Biochemist: The target is a RagB/SusD-family nutrient uptake outer membrane protein from Prevotella, and the sequence may cover only one domain. Proteins of this family help gut and oral bacteria capture nutrients at the cell surface. The binder is a 72-residue minibinder. Here are both chains.
Target sequence: MYSAIKDYNIFISSAQNYGNANADSKADADLYAGEALCFRAYSYMELVRHFAKAYNAATASSDLGVPLVIAYNQLEKPHRATVAKVYEQIKADLDQAASLGIADKKGKLRSELVTADVLNMLYARYYLDTKNNEKAAEYAEKVINSEAEYVVSSNADYK
Starting binder: QFFSKKERRIFLKAILLDGLEVTYEVNKNPKGSVSESIKKAYEKLKDELEEMDPDDIDFDEIADRFKKIFRR

Predicted starting complex, target first:
Amino acid sequence: MYSAIKDYNIFISSAQNYGNANADSKADADLYAGEALCFRAYSYMELVRHFAKAYNAATASSDLGVPLVIAYNQLEKPHRATVAKVYEQIKADLDQAASLGIADKKGKLRSELVTADVLNMLYARYYLDTKNNEKAAEYAEKVINSEAEYVVSSNADYK
Amino acid sequence: QFFSKKERRIFLKAILLDGLEVTYEVNKNPKGSVSESIKKAYEKLKDELEEMDPDDIDFDEIADRFKKIFRR
Repeated sequence: MYSAIKDYNIFISSAQNYGNANADSKADADLYAGEALCFRAYSYMELVRHFAKAYNAATASSDLGVPLVIAYNQLEKPHRATVAKVYEQIKADLDQAASLGIADKKGKLRSELVTADVLNMLYARYYLDTKNNEKAAEYAEKVINSEAEYVVSSNADYK
Repeated sequence: QFFSKKERRIFLKAILLDGLEVTYEVNKNPKGSVSESIKKAYEKLKDELEEMDPDDIDFDEIADRFKKIFRR
């Protein structure tokens, strides 16, 4: 759980430092950092769902969430952040992954890749968890209607 | 080196299950239920995917089946 998050933190820092120092590799390094940010966001969504109260807009700023460990050199787990702070960090991670190139990454046939569809499923989950059903539906619809993943064969029972 | 093939496949399985559940929930309405055909297809895919070994999943095929449940 937090062992994996610490690995993600190290990798994000390393990939961004490498891309910043090596312009020819920056686009690829950014995508690798974006994938790790998606993994970290998912890990925190699982943690907060299992170990904290459900998001409530009136109480989330005082309800105890889980400790946030987000820097590669961060010492042991801090005290529990609020539920609101945990979801703010999840959103920040998804937004940064999107800006690093995941939002435009097409999901062609690499079954192991984090793609725009994966990012949009994470957003849909984030919005459902934070009680924004309209946005959750919007992002779910993006996945359903994704042209990068859409392969329409004839209706003659493709399957 | 960074994320093993196994770790990526475990993650993608979890995300597809989560995405399937979220999409089903947003298609459930305050004013009614999903159609019986959508419910049946959802339950079938969810049960199959939960039982699949991550190493055996064709993620593009599963994603296509997921999308077809809700695309009409």
What does the site look like?

Structural biologist: It is mostly helical. A greasy patch of target residues F11, F39, Y42, V118, M121 and L122 sits beside small alanines, A136, A137 and A140, and is ringed by charges such as E35, E112 and R125. The binder lays helix 1 along the patch, with helix 3 and the N-terminal loop alongside. Structures and binding effects here are all computed predictions; none has been measured.

Biochemist: The starting binder is the first incumbent. One design combines K5R and F66Y. On helix 1, K5 packs on target E112; on helix 3, F66 just grazes target M121 and V143. How does it do?

Structural biologist: It ranks level with the incumbent, which stays. R5 adds a salt bridge to E112, and Y66 packs more fully on M121 and V143. Both replacements keep the character of the old residue, positive at 5 and aromatic at 66, which may be why little changes.

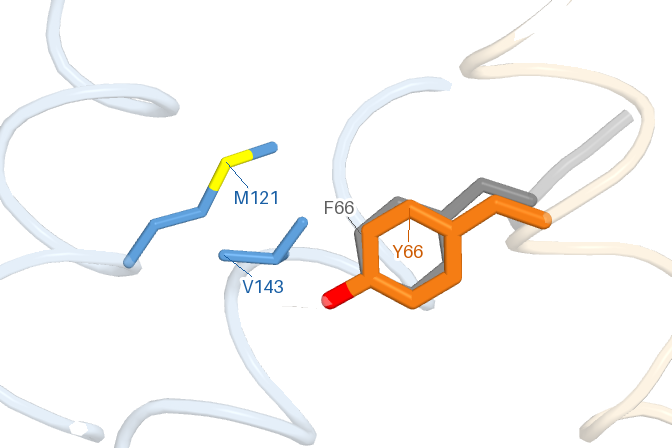
F66Y, with the old side chain in gray, the new one in orange and target residues M121 and V143 in blue. Throughout, dashed lines are the polar contacts of just the one model drawn; some don't hold up in repeat predictions, and the text doesn't count them.

Biochemist: Next, I15N with V22P, both on helix 1. I15 packs on target Y42, V118, M121 and L122, and V22 on target A124, R125 and L128.

Structural biologist: This design ranks far worse, so the incumbent stays. The model cannot place it reliably, leaving no new contacts to read. Proline tends to break helices and asparagine is polar in a greasy spot, so either could be to blame.

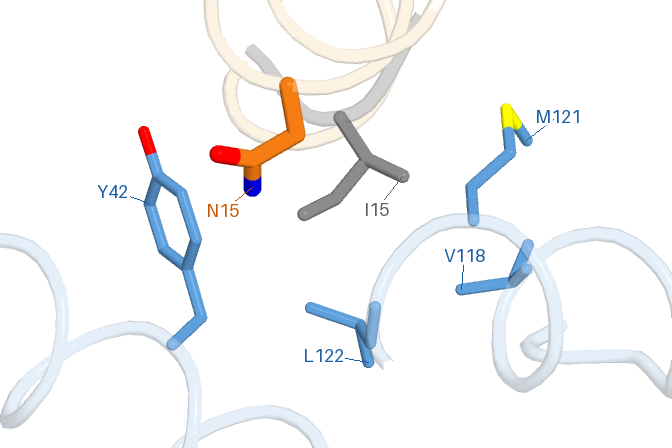
I15N, with the variant laid onto the earlier design's pose, near target residues Y42, V118, M121 and L122.

Biochemist: Consider F2Y and F59Y. F2, in the N-terminal loop, packs on target F11. F59, on helix 3, has no steady target contact.

Structural biologist: The pair is predicted to destabilize the complex, and the incumbent stays. Y2 loses its hold on F11, while Y59 gains packing on target L109. The added hydroxyl may suit the greasy ground near F11 poorly, though the two replacements cannot be separated.

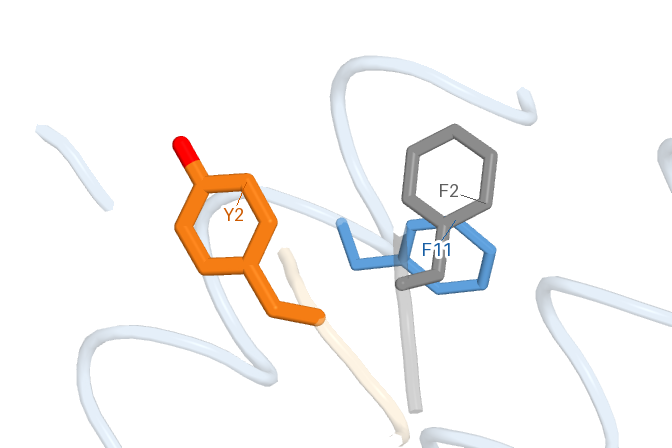
F2Y, shown with target residue F11.

Biochemist: What of L16Y with K68R? L16 on helix 1 packs on target M121; K68 on helix 3 touches nothing steadily.

Structural biologist: No real change in rank, and the incumbent is kept. Y16 packs on both V118 and M121, and R68 is as idle as K68. Tyrosine is large and aromatic, so it plausibly keeps the patch covered.

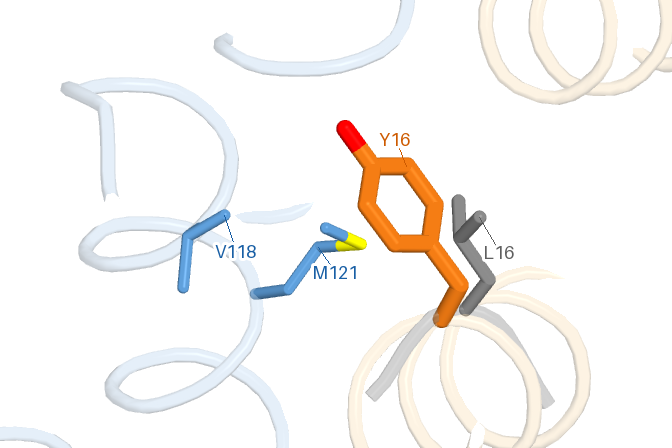
L16Y, shown with target residues V118 and M121.

Biochemist: Two helix 3 acids change in D60N plus D64S. The D60 side chain hydrogen-bonds to the backbone of target L109 and packs on that residue; D64 has no steady contact.

Structural biologist: Again the design ranks about the same, so neither replacement is carried forward. N60 turns to target E149 and Y150, hydrogen-bonding to the backbone of Y150, while S64 touches nothing. Asparagine can still hydrogen-bond, so one polar contact may simply stand in for another.

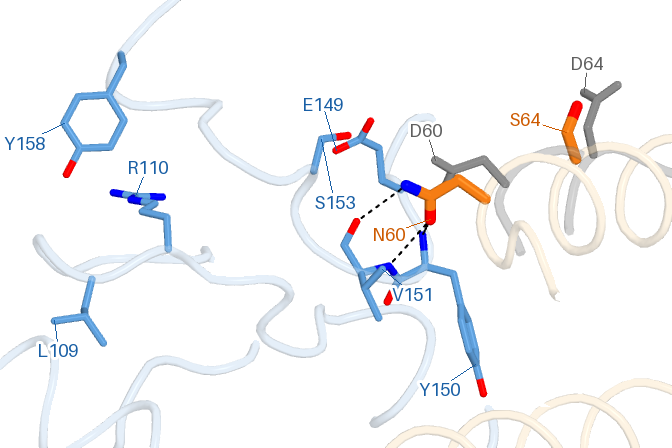
D60N and D64S, shown with target residues L109, R110, E149, Y150, V151, S153 and Y158.

Biochemist: Now R9L and L12M on helix 1. R9 forms a salt bridge with target E112, and L12 packs on that same residue.

Structural biologist: It ranks worse than the incumbent, which stays. L9 only brushes target L113, while M12 packs on L113 and V118. Leucine carries no charge to pair with E112, a likely cost that M12's new packing does not visibly repay.

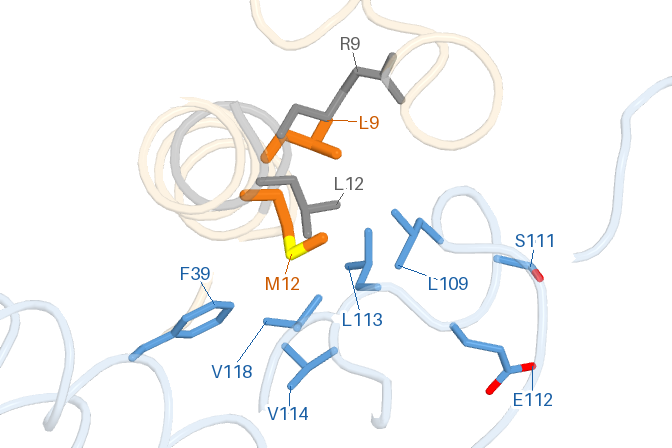
L12M and R9L, shown with target residues F39, L109, S111, E112, L113, V114 and V118.

Biochemist: How about E7D and K67Y? E7 on helix 1 has no steady contact. K67 on helix 3 makes a salt bridge with target D117 and packs on V143 and I144.

Structural biologist: The complex is predicted to be strongly destabilized, and the incumbent stays. Y67 packs on target I144 and E147, D7 remains idle, and the binder's T23 loses A140 and I144. Tyrosine has no positive charge to offer D117, which may contribute.

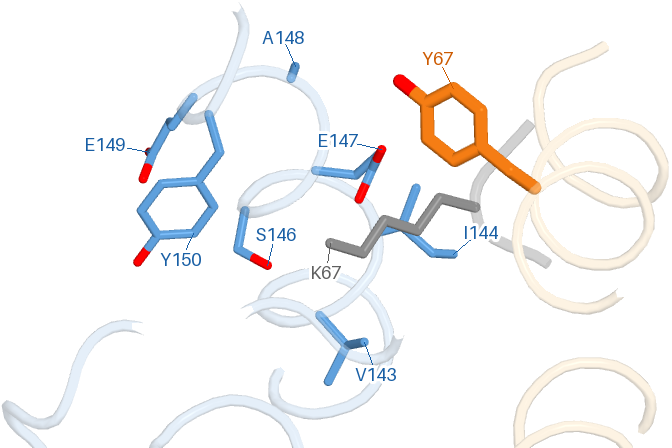
K67Y, shown with target residues V143, I144, S146, E147, A148, E149 and Y150.

Biochemist: K5R returns, this time beside L16G. K5 packs on target E112 and L16 on target M121.

Structural biologist: Far worse than the incumbent, which holds its place. The predicted pose is too uncertain to read contacts from. Since K5R ranks level when paired with F66Y, suspicion falls on glycine, which has no side chain to cover M121.

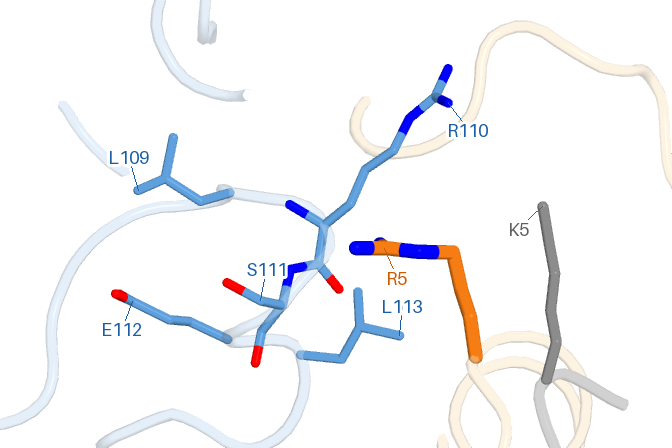
K5R, shown with target residues L109, R110, S111, E112 and L113.

Biochemist: K67Y also comes with F66I. In the incumbent, F66 grazes target M121 and V143, and K67 pairs with D117 and packs on V143 and I144.

Structural biologist: This one ranks worse, and the incumbent stays. I66 finds no steady contact. Y67 packs on target I144 and A148, but the binder's F70 and R71 lose contacts with I144, despite new ones from D58 and D60 to R110. The lost charge pairing with D117 is again a plausible factor, not an isolated one.

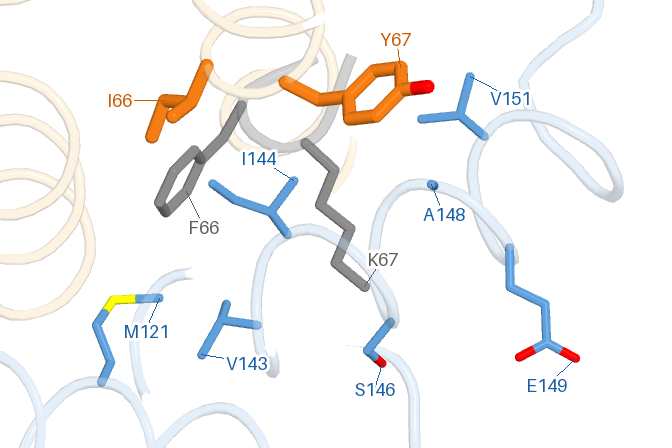
K67Y and F66I, shown with target residues M121, V143, I144, S146, A148, E149 and V151.

Biochemist: Two methionines next, V22M and F66M. V22 packs on target A124, R125 and L128; F66 has its light touch on M121 and V143.

Structural biologist: The design ranks far worse, leaving the incumbent in place. M22 keeps R125 and L128 but drops A124, and M66 moves to I144. Methionine is longer and more flexible than valine, so it may fit this surface less well, but the contacts do not explain so large a fall.

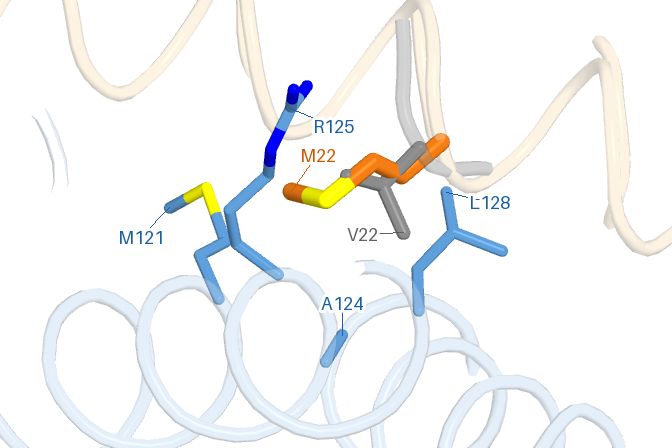
V22M, shown with target residues M121, A124, R125 and L128.

Biochemist: What happens with F59T and K68R, both on helix 3, where neither original residue has a steady target contact?

Structural biologist: A large predicted destabilization, so the incumbent stays. No dependable pose emerges. K68R ranks level beside L16Y, which points towards F59T. As F59 does not touch the target, its bulky ring may instead support the binder's own fold.

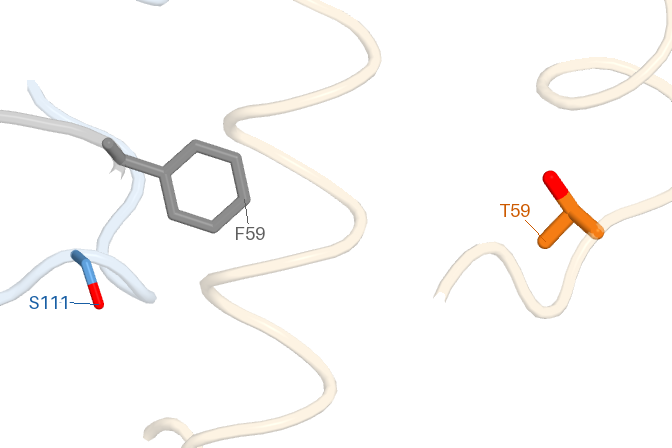
F59T, with the variant laid onto the earlier design's pose, near target residue S111.

Biochemist: Then L12Q and F70T. L12 packs on target E112, and F70, on helix 3, packs on target I144.

Structural biologist: It ranks far below the incumbent, which stays. Q12 hydrogen-bonds to the backbone of target L113, but T70 scarcely meets I144, and the binder's L16 and T23 lose packing too. Threonine is much smaller than phenylalanine, which probably leaves I144 less covered.

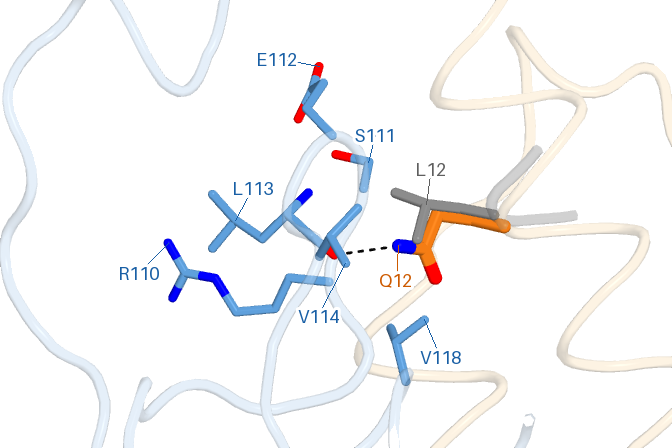
L12Q, shown with target residues R110, S111, E112, L113, V114 and V118.

Biochemist: A14W and D60L add bulk. A14 on helix 1 packs on target Y42; D60 hydrogen-bonds to the backbone of L109 and packs there.

Structural biologist: Worse, and the incumbent stays. W14 still packs on Y42, while L60 shifts to target Y150. Leucine's side chain cannot hydrogen-bond, unlike asparagine at this position, which comes in a design that ranks level. The tryptophan's share remains unknown.

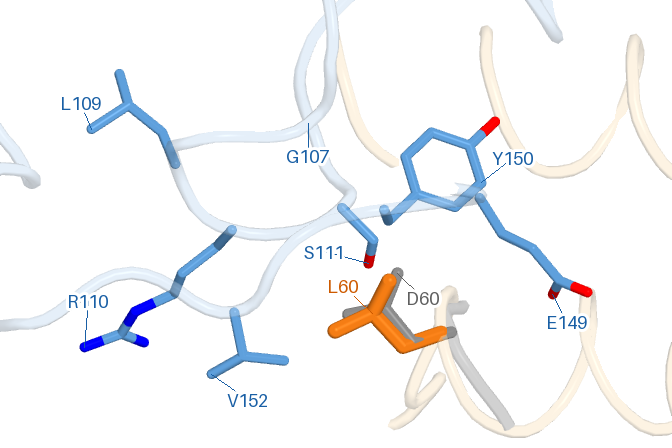
D60L, shown with target residues G107, L109, R110, S111, E149, Y150 and V152.

Biochemist: F2S and E61D: F2 packs on target F11, while E61 on helix 3 has no steady contact.

Structural biologist: This design ranks far worse and the incumbent stays. The whole pose shifts, and neither S2 nor D61 holds a steady target contact. Serine is small and polar, a poor substitute for a ring against F11.

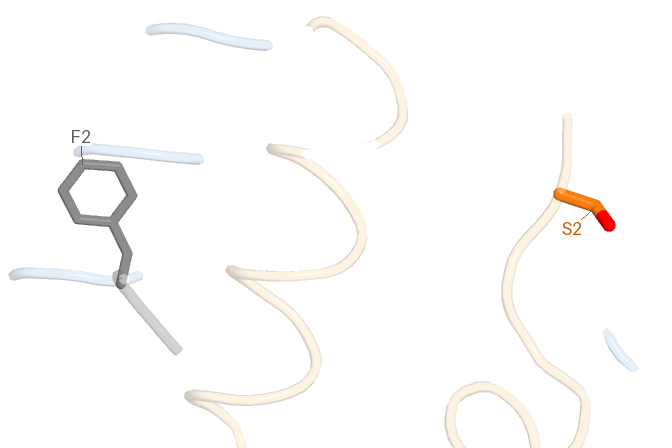
F2S, with the old binder laid onto the new pose; no target residue is close enough to be drawn.

Biochemist: On helix 1, L12A joins L16K. L12 packs on target E112 and L16 on target M121.

Structural biologist: The prediction is strongly destabilizing, so the incumbent is unchanged. The binder's placement is unreliable. Lysine brings a charge to greasy M121 and alanine shrinks the side chain at 12; either may hurt.

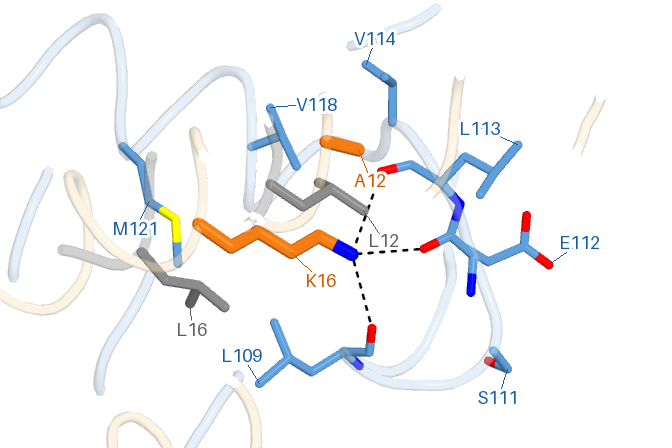
L16K and L12A, shown with target residues L109, S111, E112, L113, V114, V118 and M121.

Biochemist: F66Y reappears with I15V. I15 packs on target Y42, V118, M121 and L122, and F66 only grazes M121 and V143.

Structural biologist: The pair is predicted to stabilize the complex. It becomes the incumbent, so V15 and Y66 carry forward. V15 keeps packing on M121, Y66 packs on M121 and V143, and D60 gains contacts with target R110. Valine is slightly smaller and may ease the fit, but its own contacts shrink, so they do not explain the gain.

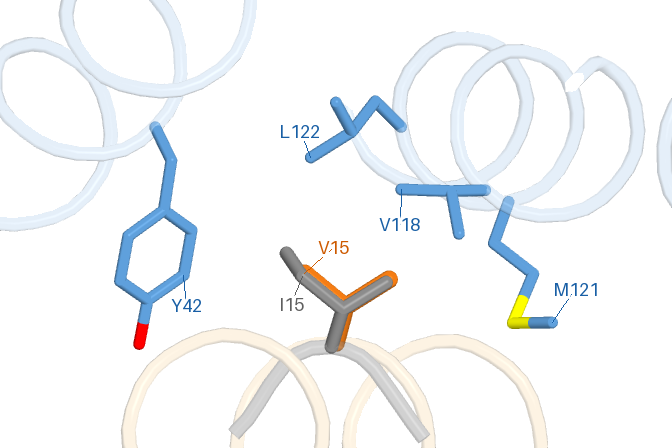
I15V, shown with target residues Y42, V118, M121 and L122.

Biochemist: On that incumbent, F3I and G19V. F3, in the loop, packs on target Y8, F11, A36 and F39; G19, on helix 1, barely reaches M121.

Structural biologist: It ranks better and takes over as the incumbent, with both replacements kept. I3 holds Y8, F11 and F39, V19 packs on M121, and the binder's E7 gains a hydrogen bond to Y8. Valine gives M121 a nonpolar side chain where glycine has none, a likely help, though F3I's share is not isolated.

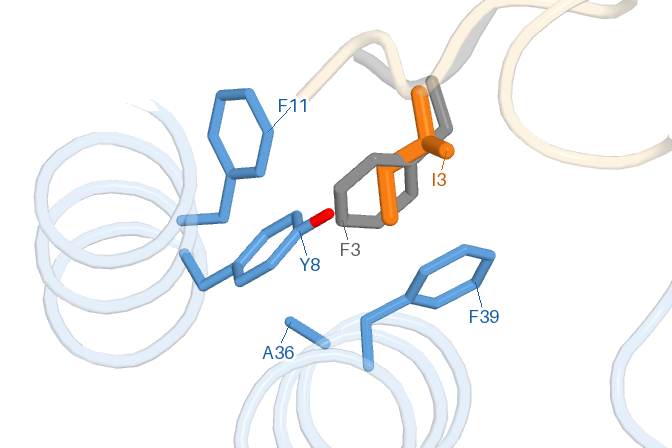
F3I, shown with target residues Y8, F11, A36 and F39.

Biochemist: Which design is best overall?

Structural biologist: That last one, carrying F3I, I15V, G19V and F66Y. It ranks far better than the starting binder, and its predicted interface is confident.
Final binder: QFISKKERRIFLKAVLLDVLEVTYEVNKNPKGSVSESIKKAYEKLKDELEEMDPDDIDFDEIADRYKKIFRR

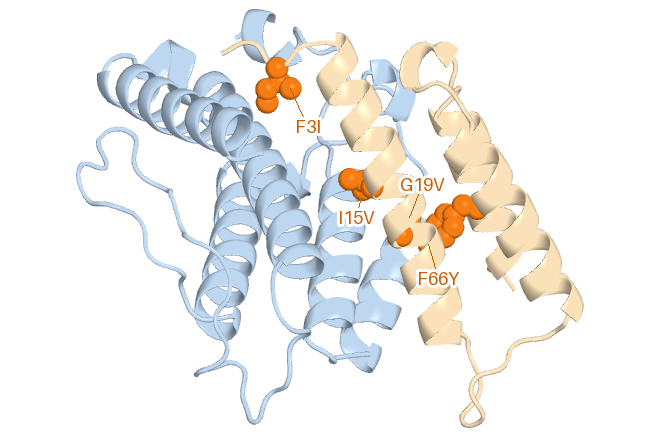
The whole final complex, with the target in pale blue, the binder in pale orange and the side chains that differ from the start as orange spheres.

Biochemist: So what does this target want from a binder?

Structural biologist: The predictions favor a nonpolar face on helix 1. Positions 15 and 19 suit valine against target M121, and 16 accepts leucine or tyrosine, while designs with glycine or lysine there fall far behind. Keep leucine at 12 and valine at 22, since every replacement tried there sits in a losing design, always with a partner. In the loop, isoleucine works at 3.

Around that face, charge should match charge. R9 and a positive residue at 5 answer target E112, R8 answers E35, and D18 and E21 answer R125, though 8, 18 and 21 go untested. On helix 3, keep lysine at 67, a hydrogen-bonding side chain at 60 and an aromatic at 66. Phenylalanine at 59 also looks worth keeping, perhaps for the fold.

What to avoid is proline within helix 1, polar or charged groups facing M121, and loss of the charges that meet E112 and D117. Most of these replacements come in pairs, so they are leanings, not proofs.